# Antibody Fv design against an ArsC family transcriptional regulator

Target, a bacterial ArsC family transcriptional regulator: MDDNEFSYELRLIHKDNPKANEVREWMKKSGLDLKRFFNTNGKVFKELNLKVRWASLSEEELLSLLESDGMLHKRPVLVGDDFVLTGFKLAEWESKLKG

Starting Fv, heavy and light chains: VH: QVQLVQSGAEVKKPGSSVKVSCKASGGTFGDLIISWVRQAPGQGLEWMGWILPIDRATNYAQKFQGRVIITADESSNTAYMELNSLKSEDTAVYYCAKLGSTPGRRRGRLRLHGLDIWGQGTMVTVSS VL: DIVLTQTPLSLPVSLGDQASISCRSSQSFVLSNGRAQRHWYLQKPGQSPKLLIYKVSNRASGVPDRFSGSGSGTDFTLKISRVEAEDLGVYFCSQQDPLLRVTFGAGTKLELK

Computed backbone of the complex, before any changes:
Amino acid sequence: MDDNEFSYELRLIHKDNPKANEVREWMKKSGLDLKRFFNTNGKVFKELNLKVRWASLSEEELLSLLESDGMLHKRPVLVGDDFVLTGFKLAEWESKLKG
Amino acid sequence: QVQLVQSGAEVKKPGSSVKVSCKASGGTFGDLIISWVRQAPGQGLEWMGWILPIDRATNYAQKFQGRVIITADESSNTAYMELNSLKSEDTAVYYCAKLGSTPGRRRGRLRLHGLDIWGQGTMVTVSS
Amino acid sequence: DIVLTQTPLSLPVSLGDQASISCRSSQSFVLSNGRAQRHWYLQKPGQSPKLLIYKVSNRASGVPDRFSGSGSGTDFTLKISRVEAEDLGVYFCSQQDPLLRVTFGAGTKLELK
Repeated sequence: MDDNEFSYELRLIHKDNPKANEVREWMKKSGLDLKRFFNTNGKVFKELNLKVRWASLSEEELLSLLESDGMLHKRPVLVGDDFVLTGFKLAEWESKLKG
Repeated sequence: QVQLVQSGAEVKKPGSSVKVSCKASGGTFGDLIISWVRQAPGQGLEWMGWILPIDRATNYAQKFQGRVIITADESSNTAYMELNSLKSEDTAVYYCAKLGSTPGRRRGRLRLHGLDIWGQGTMVTVSS
Repeated sequence: DIVLTQTPLSLPVSLGDQASISCRSSQSFVLSNGRAQRHWYLQKPGQSPKLLIYKVSNRASGVPDRFSGSGSGTDFTLKISRVEAEDLGVYFCSQQDPLLRVTFGAGTKLELK
């Protein structure tokens, strides 16, 4: 085991769509709010009109939607010991990796 | 074991484009992270970018942003690297390589390592 | 803006010698020391590069135990306990961040005296 290298894993959403509790843990680990885990530019997000409906849906309802349809999930997902990163947005990633 | 076989050598004129292919066999192509790395004659290695085919996710080195396009075709298990607006400085051997991975602690997880399988390289010569 | 500095750039040896190659990451990068993976590659003449050591100290499949890696922080080292003819070539260190961006060192040519 190389203790000097940061350990992280790629989560393949299409093989294992995360459960609601897992996403809650990711929110805590990453410091990201729930919306950051949604593919907000995706076809399913638009078809469900989630941009307009967001404020009217509870966290539980949104997590249930995310659990039910992996197409709503932002990809790719990288899981480390003390972080979760989604979508590989460069500026966001550099901020998290500096911290 | 995964194997990567690349398209043959190309001779191009300045200002044109080149598209190099990298056909994978073995493994599950969609889950492979394929990087492109080039090496000018007598020089070191230069990373250009990667693709994860299943997600169509890419990341390009800043030097090549705007000139490189990396794509994948899952039906043929083939990744492509296209480099536009070629200059003589782009003369190099272009390699595809996959990121090594082992199963993570749970299904659907991959622990990532270095570039463990490399294609044979494609010589691209840019001359007038 | 990550720079990997390899030392030495040329390492003449006799067969049977011990060899040591060092790599240092620039202190200005966010990605040093805990968020990045560090690897070693060997490129023999006329061949593609080959992964030798991954994540500082893990030998890739088929790599003999005369190769070892170590390091911490911004510095990491490759050692060969007894150089054999098949070990000659150019050694590249690399750093790979969680965005899977890769930086290579300039290379160290291991060659016979």

In the starting model, heavy CDR-H3 ran along target residues Y8 to L12, pairing backbones with L10 and L12. CDR-H1 and CDR-H2 reached H14, K15, R75 and P76, while the light chain covered the target's N-terminal loop and the helix bearing W93, E94, L97 and K98.

Numbering is sequential along each chain. Binder residues are labelled heavy or light, and unlabelled residues belong to the target. All structures were modelled, and each binding effect was predicted from those models rather than measured.

## 1. Heavy R106Y and G108S

Predicted affinity rose over the starting design. In CDR-H3, heavy S108 kept the glycine's backbone hydrogen bond to L12 and added a hydrogen bond to D16, plausibly a useful role for a small hydroxyl. Heavy Y106 gave up the arginine's salt bridge to E22 and found no steady partner. The pair became the running best.

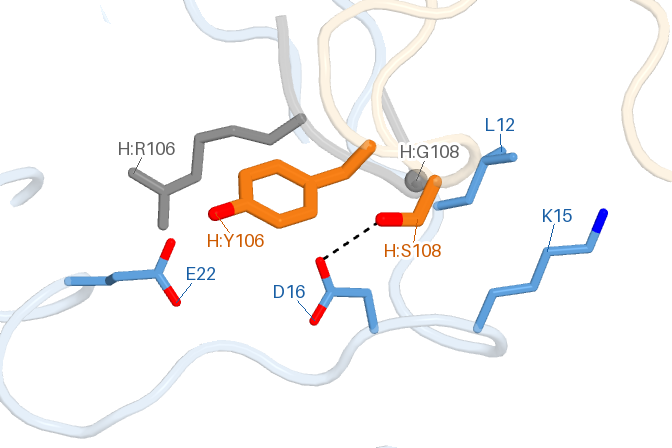
Heavy G108S and R106Y near L12, D16 and E22, with old side chains gray, new ones orange and target residues blue. Here and below, any dashes link polar atoms that lie close in one sampled model; only those that persist from model to model count as bonds in the text.

## 2. Heavy D55W and light F29W

This mutant's predicted affinity fell sharply, and it could not be placed reliably on the target. Heavy D55 in CDR-H2 had formed a salt bridge with R75, whereas light F29 had no steady contact. Either tryptophan may have been too bulky.

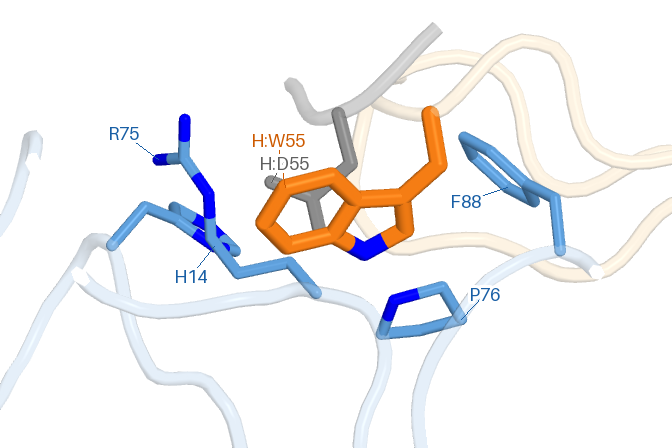
Heavy D55W with H14, R75, P76 and F88.

## 3. Heavy R111G and light P98L

A large fall in predicted affinity followed, leaving the binding mode uncertain. Heavy R111 had paired with the carboxylate of E9, and light P98 in CDR-L3 had rested against F83. Glycine removed that charge and may have loosened CDR-H3, though the leucine could also have contributed.

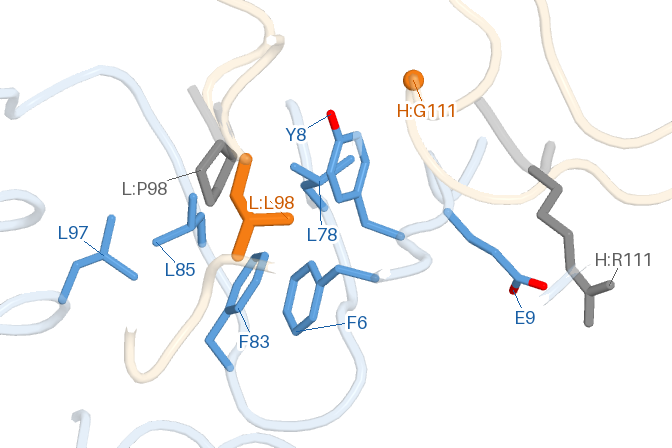
Light P98L and heavy R111G, laid onto the earlier design's pose, with Y8, E9, F83 and L97.

## 4. Heavy T28D and R109T

Predicted affinity rose. Heavy T28 in CDR-H1 had lacked a steady contact, and aspartate there formed a salt bridge with K15. Heavy R109 had bridged to D16 and E22 but lay near the like-charged R11. Threonine instead hydrogen-bonded to E9 and nestled against E9, L10 and R11, while heavy R105 gained salt bridges to E9 and D81. Better charge matching may explain the gain, and both replacements joined the running best.

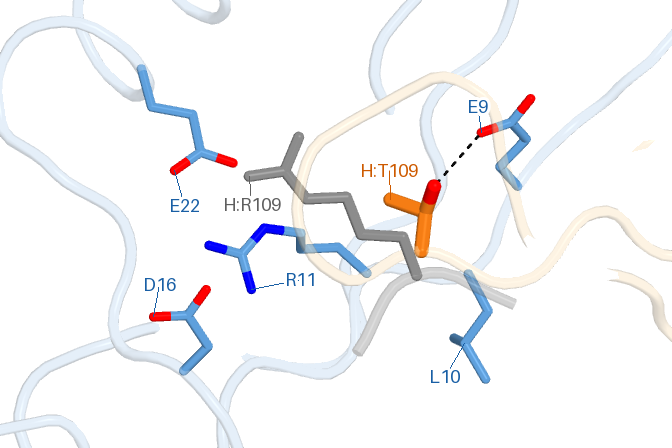
Heavy R109T with E9, L10, R11, D16 and E22.

## 5. Heavy T109V and L110M

Here predicted affinity fell. Valine resembles threonine in shape but lacks its hydroxyl, and heavy V109 lost the hydrogen bond to E9 and the packing with L10 and R11. Heavy R105 also lost its salt bridges. Heavy M110 preserved the leucine's contacts, so the missing hydroxyl seemed the likelier cause.

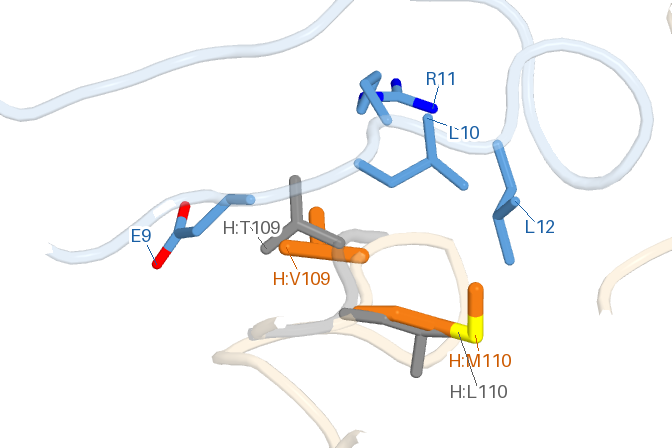
Heavy L110M and T109V beside E9, L10, R11 and L12.

## 6. Heavy I54G and L110R

The pair lowered predicted affinity. Heavy I54 had packed against H14, which glycine only grazed. Heavy R110 still bonded to the L10 backbone and touched L12, but brought a charge beside these leucines. The pose shifted, and CDR-H2 lost its packing with L10 and P76.

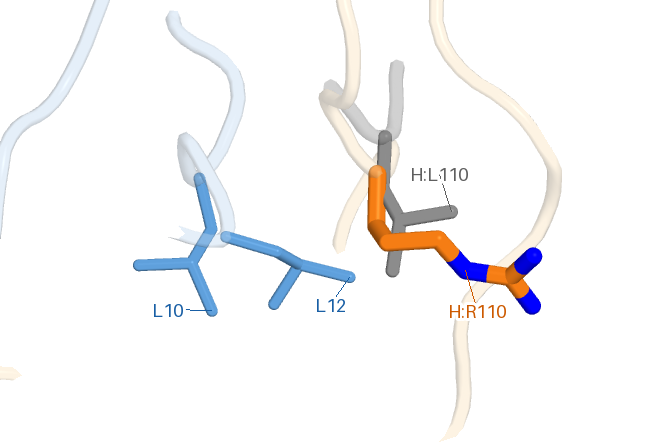
Heavy L110R beside L10 and L12.

## 7. Heavy R105H and T109I

Predicted affinity fell steeply. Histidine, shorter and mostly neutral, kept none of heavy R105's bonds to E9 and D81. Heavy I109, like valine earlier, could not hydrogen-bond to E9 through its side chain. Heavy Y106, which had by now settled against E9 and V79, lost both, suggesting that these loop contacts depended on one another.

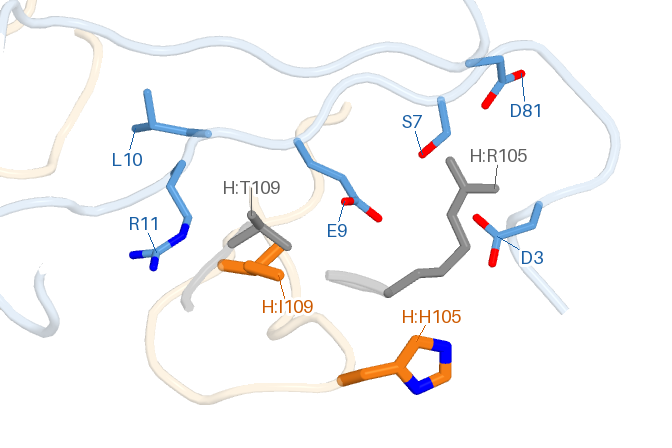
Heavy T109I and R105H with E9, L10, R11 and D81.

## 8. Heavy Y106N and L112A

The mutant showed a large fall in predicted affinity and had no dependable pose. Heavy Y106 had packed against E9 and V79, and heavy L112 against Y8 and L10. Shrinking both probably removed too much buried surface along the target strand.

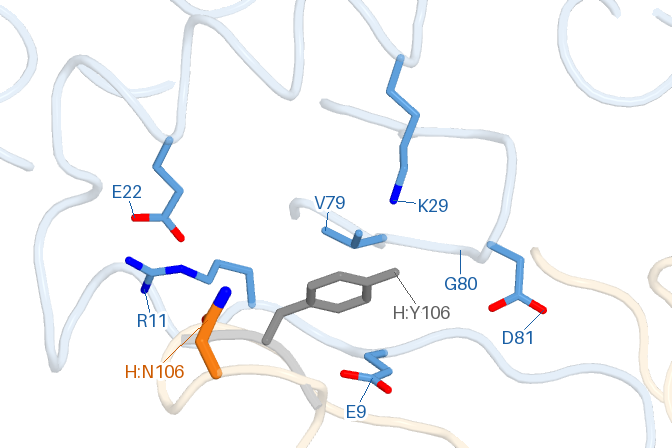
Heavy Y106N, laid onto the earlier design's pose, with E9, V79 and D81.

## 9. Heavy R105S and S108G

Predicted affinity fell with these replacements. Heavy S105 still hydrogen-bonded to E9 but could not reproduce the salt bridges to E9 and D81. Heavy G108 kept the backbone bond to L12 and lost D16, while heavy Y106 moved toward R11 and E22. Both acidic patches seemed better served by the previous side chains.

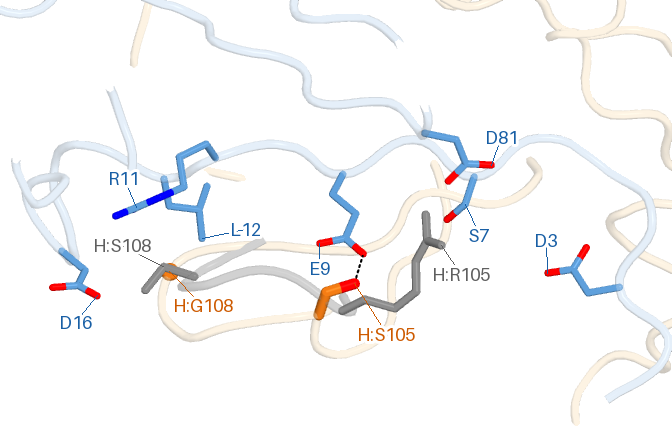
Heavy S108G and R105S with E9, L12, D16 and D81.

## 10. Heavy D55E and light P98F

Predicted affinity held about level, so the running best stayed. In a shifted pose, heavy E55 traded the R75 salt bridge for hydrogen bonds to the backbone from I13 to K15. Light F98 kept the proline's contacts with Y8 and L97 and exchanged F6 and F83 for L78 and W93. Gains and losses may have cancelled.

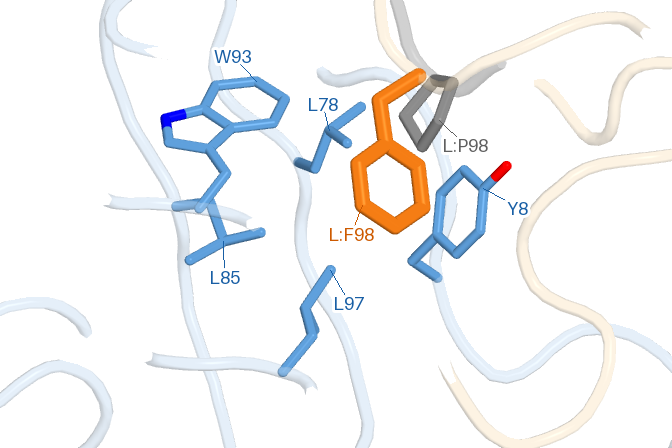
Light P98F, with the old binder laid onto the new pose, among Y8, L78, W93 and L97.

## 11. Heavy L110T and light R101Y

The result was a fall in predicted affinity. Heavy T110 maintained the backbone bond to L10, but its shorter side chain packed against L10 instead of L12. In CDR-L3, light Y101 forfeited the salt bridge to E94 and merely brushed L90. Either loss could have mattered.

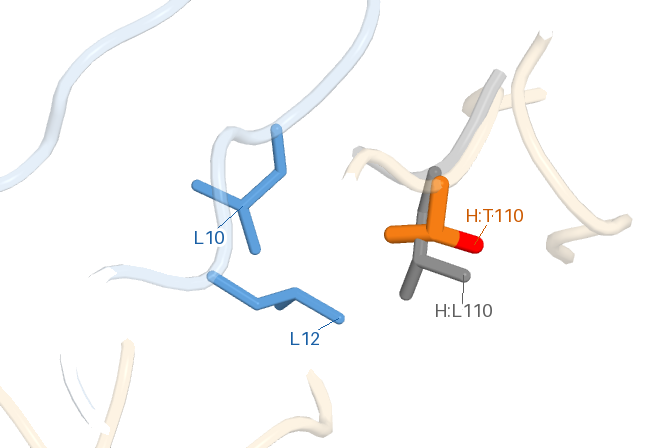
Heavy L110T beside L10 and L12.

## 12. Heavy T58G and light N58S

Predicted affinity scarcely moved, and neither replacement was kept. Heavy T58 had no steady partner, and glycine only skimmed F88. Light S58 lost the asparagine's faint contacts with M1 and N4. Both positions appeared peripheral.

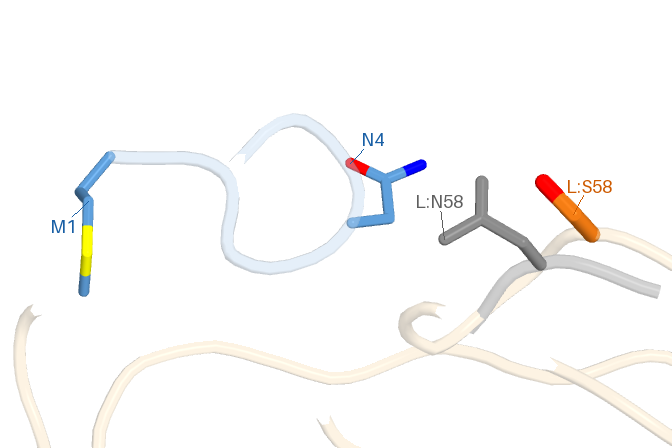
Light N58S near M1 and N4.

## 13. Heavy S108L and light L31H

No clear change in predicted affinity resulted, and the running best stood. Heavy L108 kept the backbone bond to L12 and packed against R11 and D16, perhaps offsetting the lost hydrogen bond to D16. Light H31 settled against L97, which leucine had hardly reached.

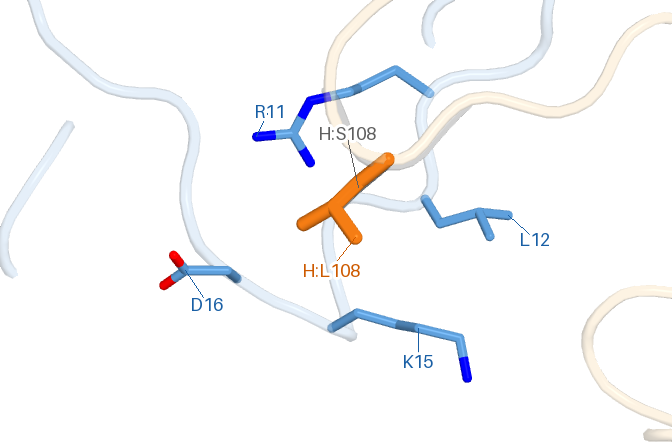
Heavy S108L with R11, L12 and D16.

## 14. Heavy N59G and light G34R

Predicted affinity stayed much the same, and this pair was also set aside. Neither residue at heavy 59 held the target steadily. Light 34 swapped a glancing contact with F6 for one with D3, and the added charge formed no salt bridge.

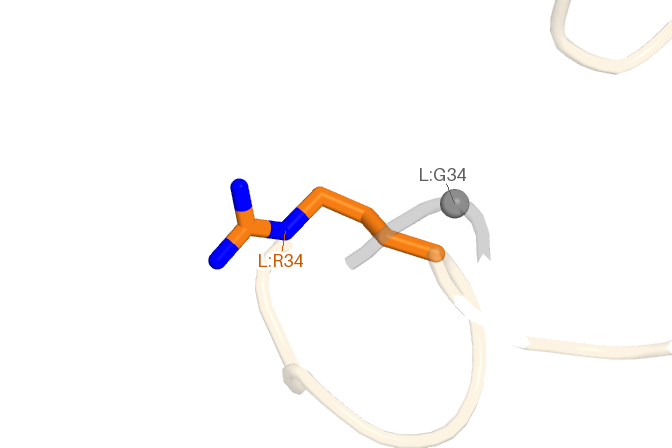
Light G34R, with no target residue close enough to be drawn.

## 15. Heavy D55V and light L99V

Predicted affinity rose sharply. Light L99 had packed only against W93, whereas in a shifted pose the smaller valine met L90, W93, E94 and K98. Heavy V55 gave up the salt bridge but still packed against R75, joined by heavy I54, and heavy D28 gained a hydrogen bond to H14. Compact side chains may have allowed a closer fit, although neither replacement was tried alone. Both were kept.

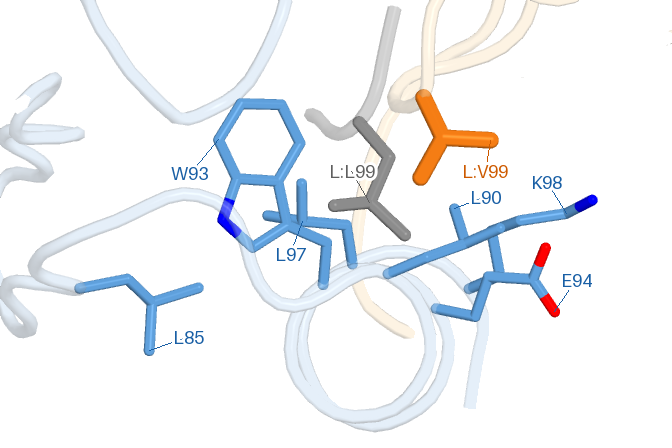
Light L99V among L90, W93, E94 and K98.

## The best design and what the target wants

Mutant 15 was best overall, with predicted affinity far above the start. It carried heavy T28D, D55V, R106Y, G108S and R109T, plus light L99V.

Final sequences: VH: QVQLVQSGAEVKKPGSSVKVSCKASGGDFGDLIISWVRQAPGQGLEWMGWILPIVRATNYAQKFQGRVIITADESSNTAYMELNSLKSEDTAVYYCAKLGSTPGRYRSTLRLHGLDIWGQGTMVTVSS VL: DIVLTQTPLSLPVSLGDQASISCRSSQSFVLSNGRAQRHWYLQKPGQSPKLLIYKVSNRASGVPDRFSGSGSGTDFTLKISRVEAEDLGVYFCSQQDPVLRVTFGAGTKLELK

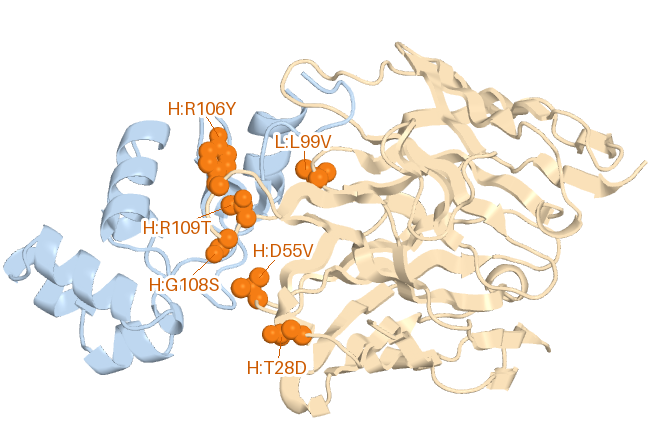
The final complex, with the target pale blue, the binder pale orange and side chains that differ from the start as orange spheres.

The predictions favored a CDR-H3 that followed the target strand and surrounded E9. That meant arginines at heavy 105 and 111, a small hydroxyl side chain at heavy 109, tyrosine at heavy 106 against V79, and leucines at heavy 110 and 112 covering L12, L10 and Y8. Heavy 108 accepted serine or leucine beside D16.

Around this core, the models favored an acid at heavy 28 facing K15, a base at light 101 facing E94, and compact hydrophobic residues at heavy 55 against R75 and light 99 against the W93 helix.

The changes to avoid, by these predictions, were removing the polar partners of E9, trimming the hydrophobic side chains along the strand, and adding tryptophans at heavy 55 and light 29 together. Because replacements came in pairs, each single-position preference remained an inference.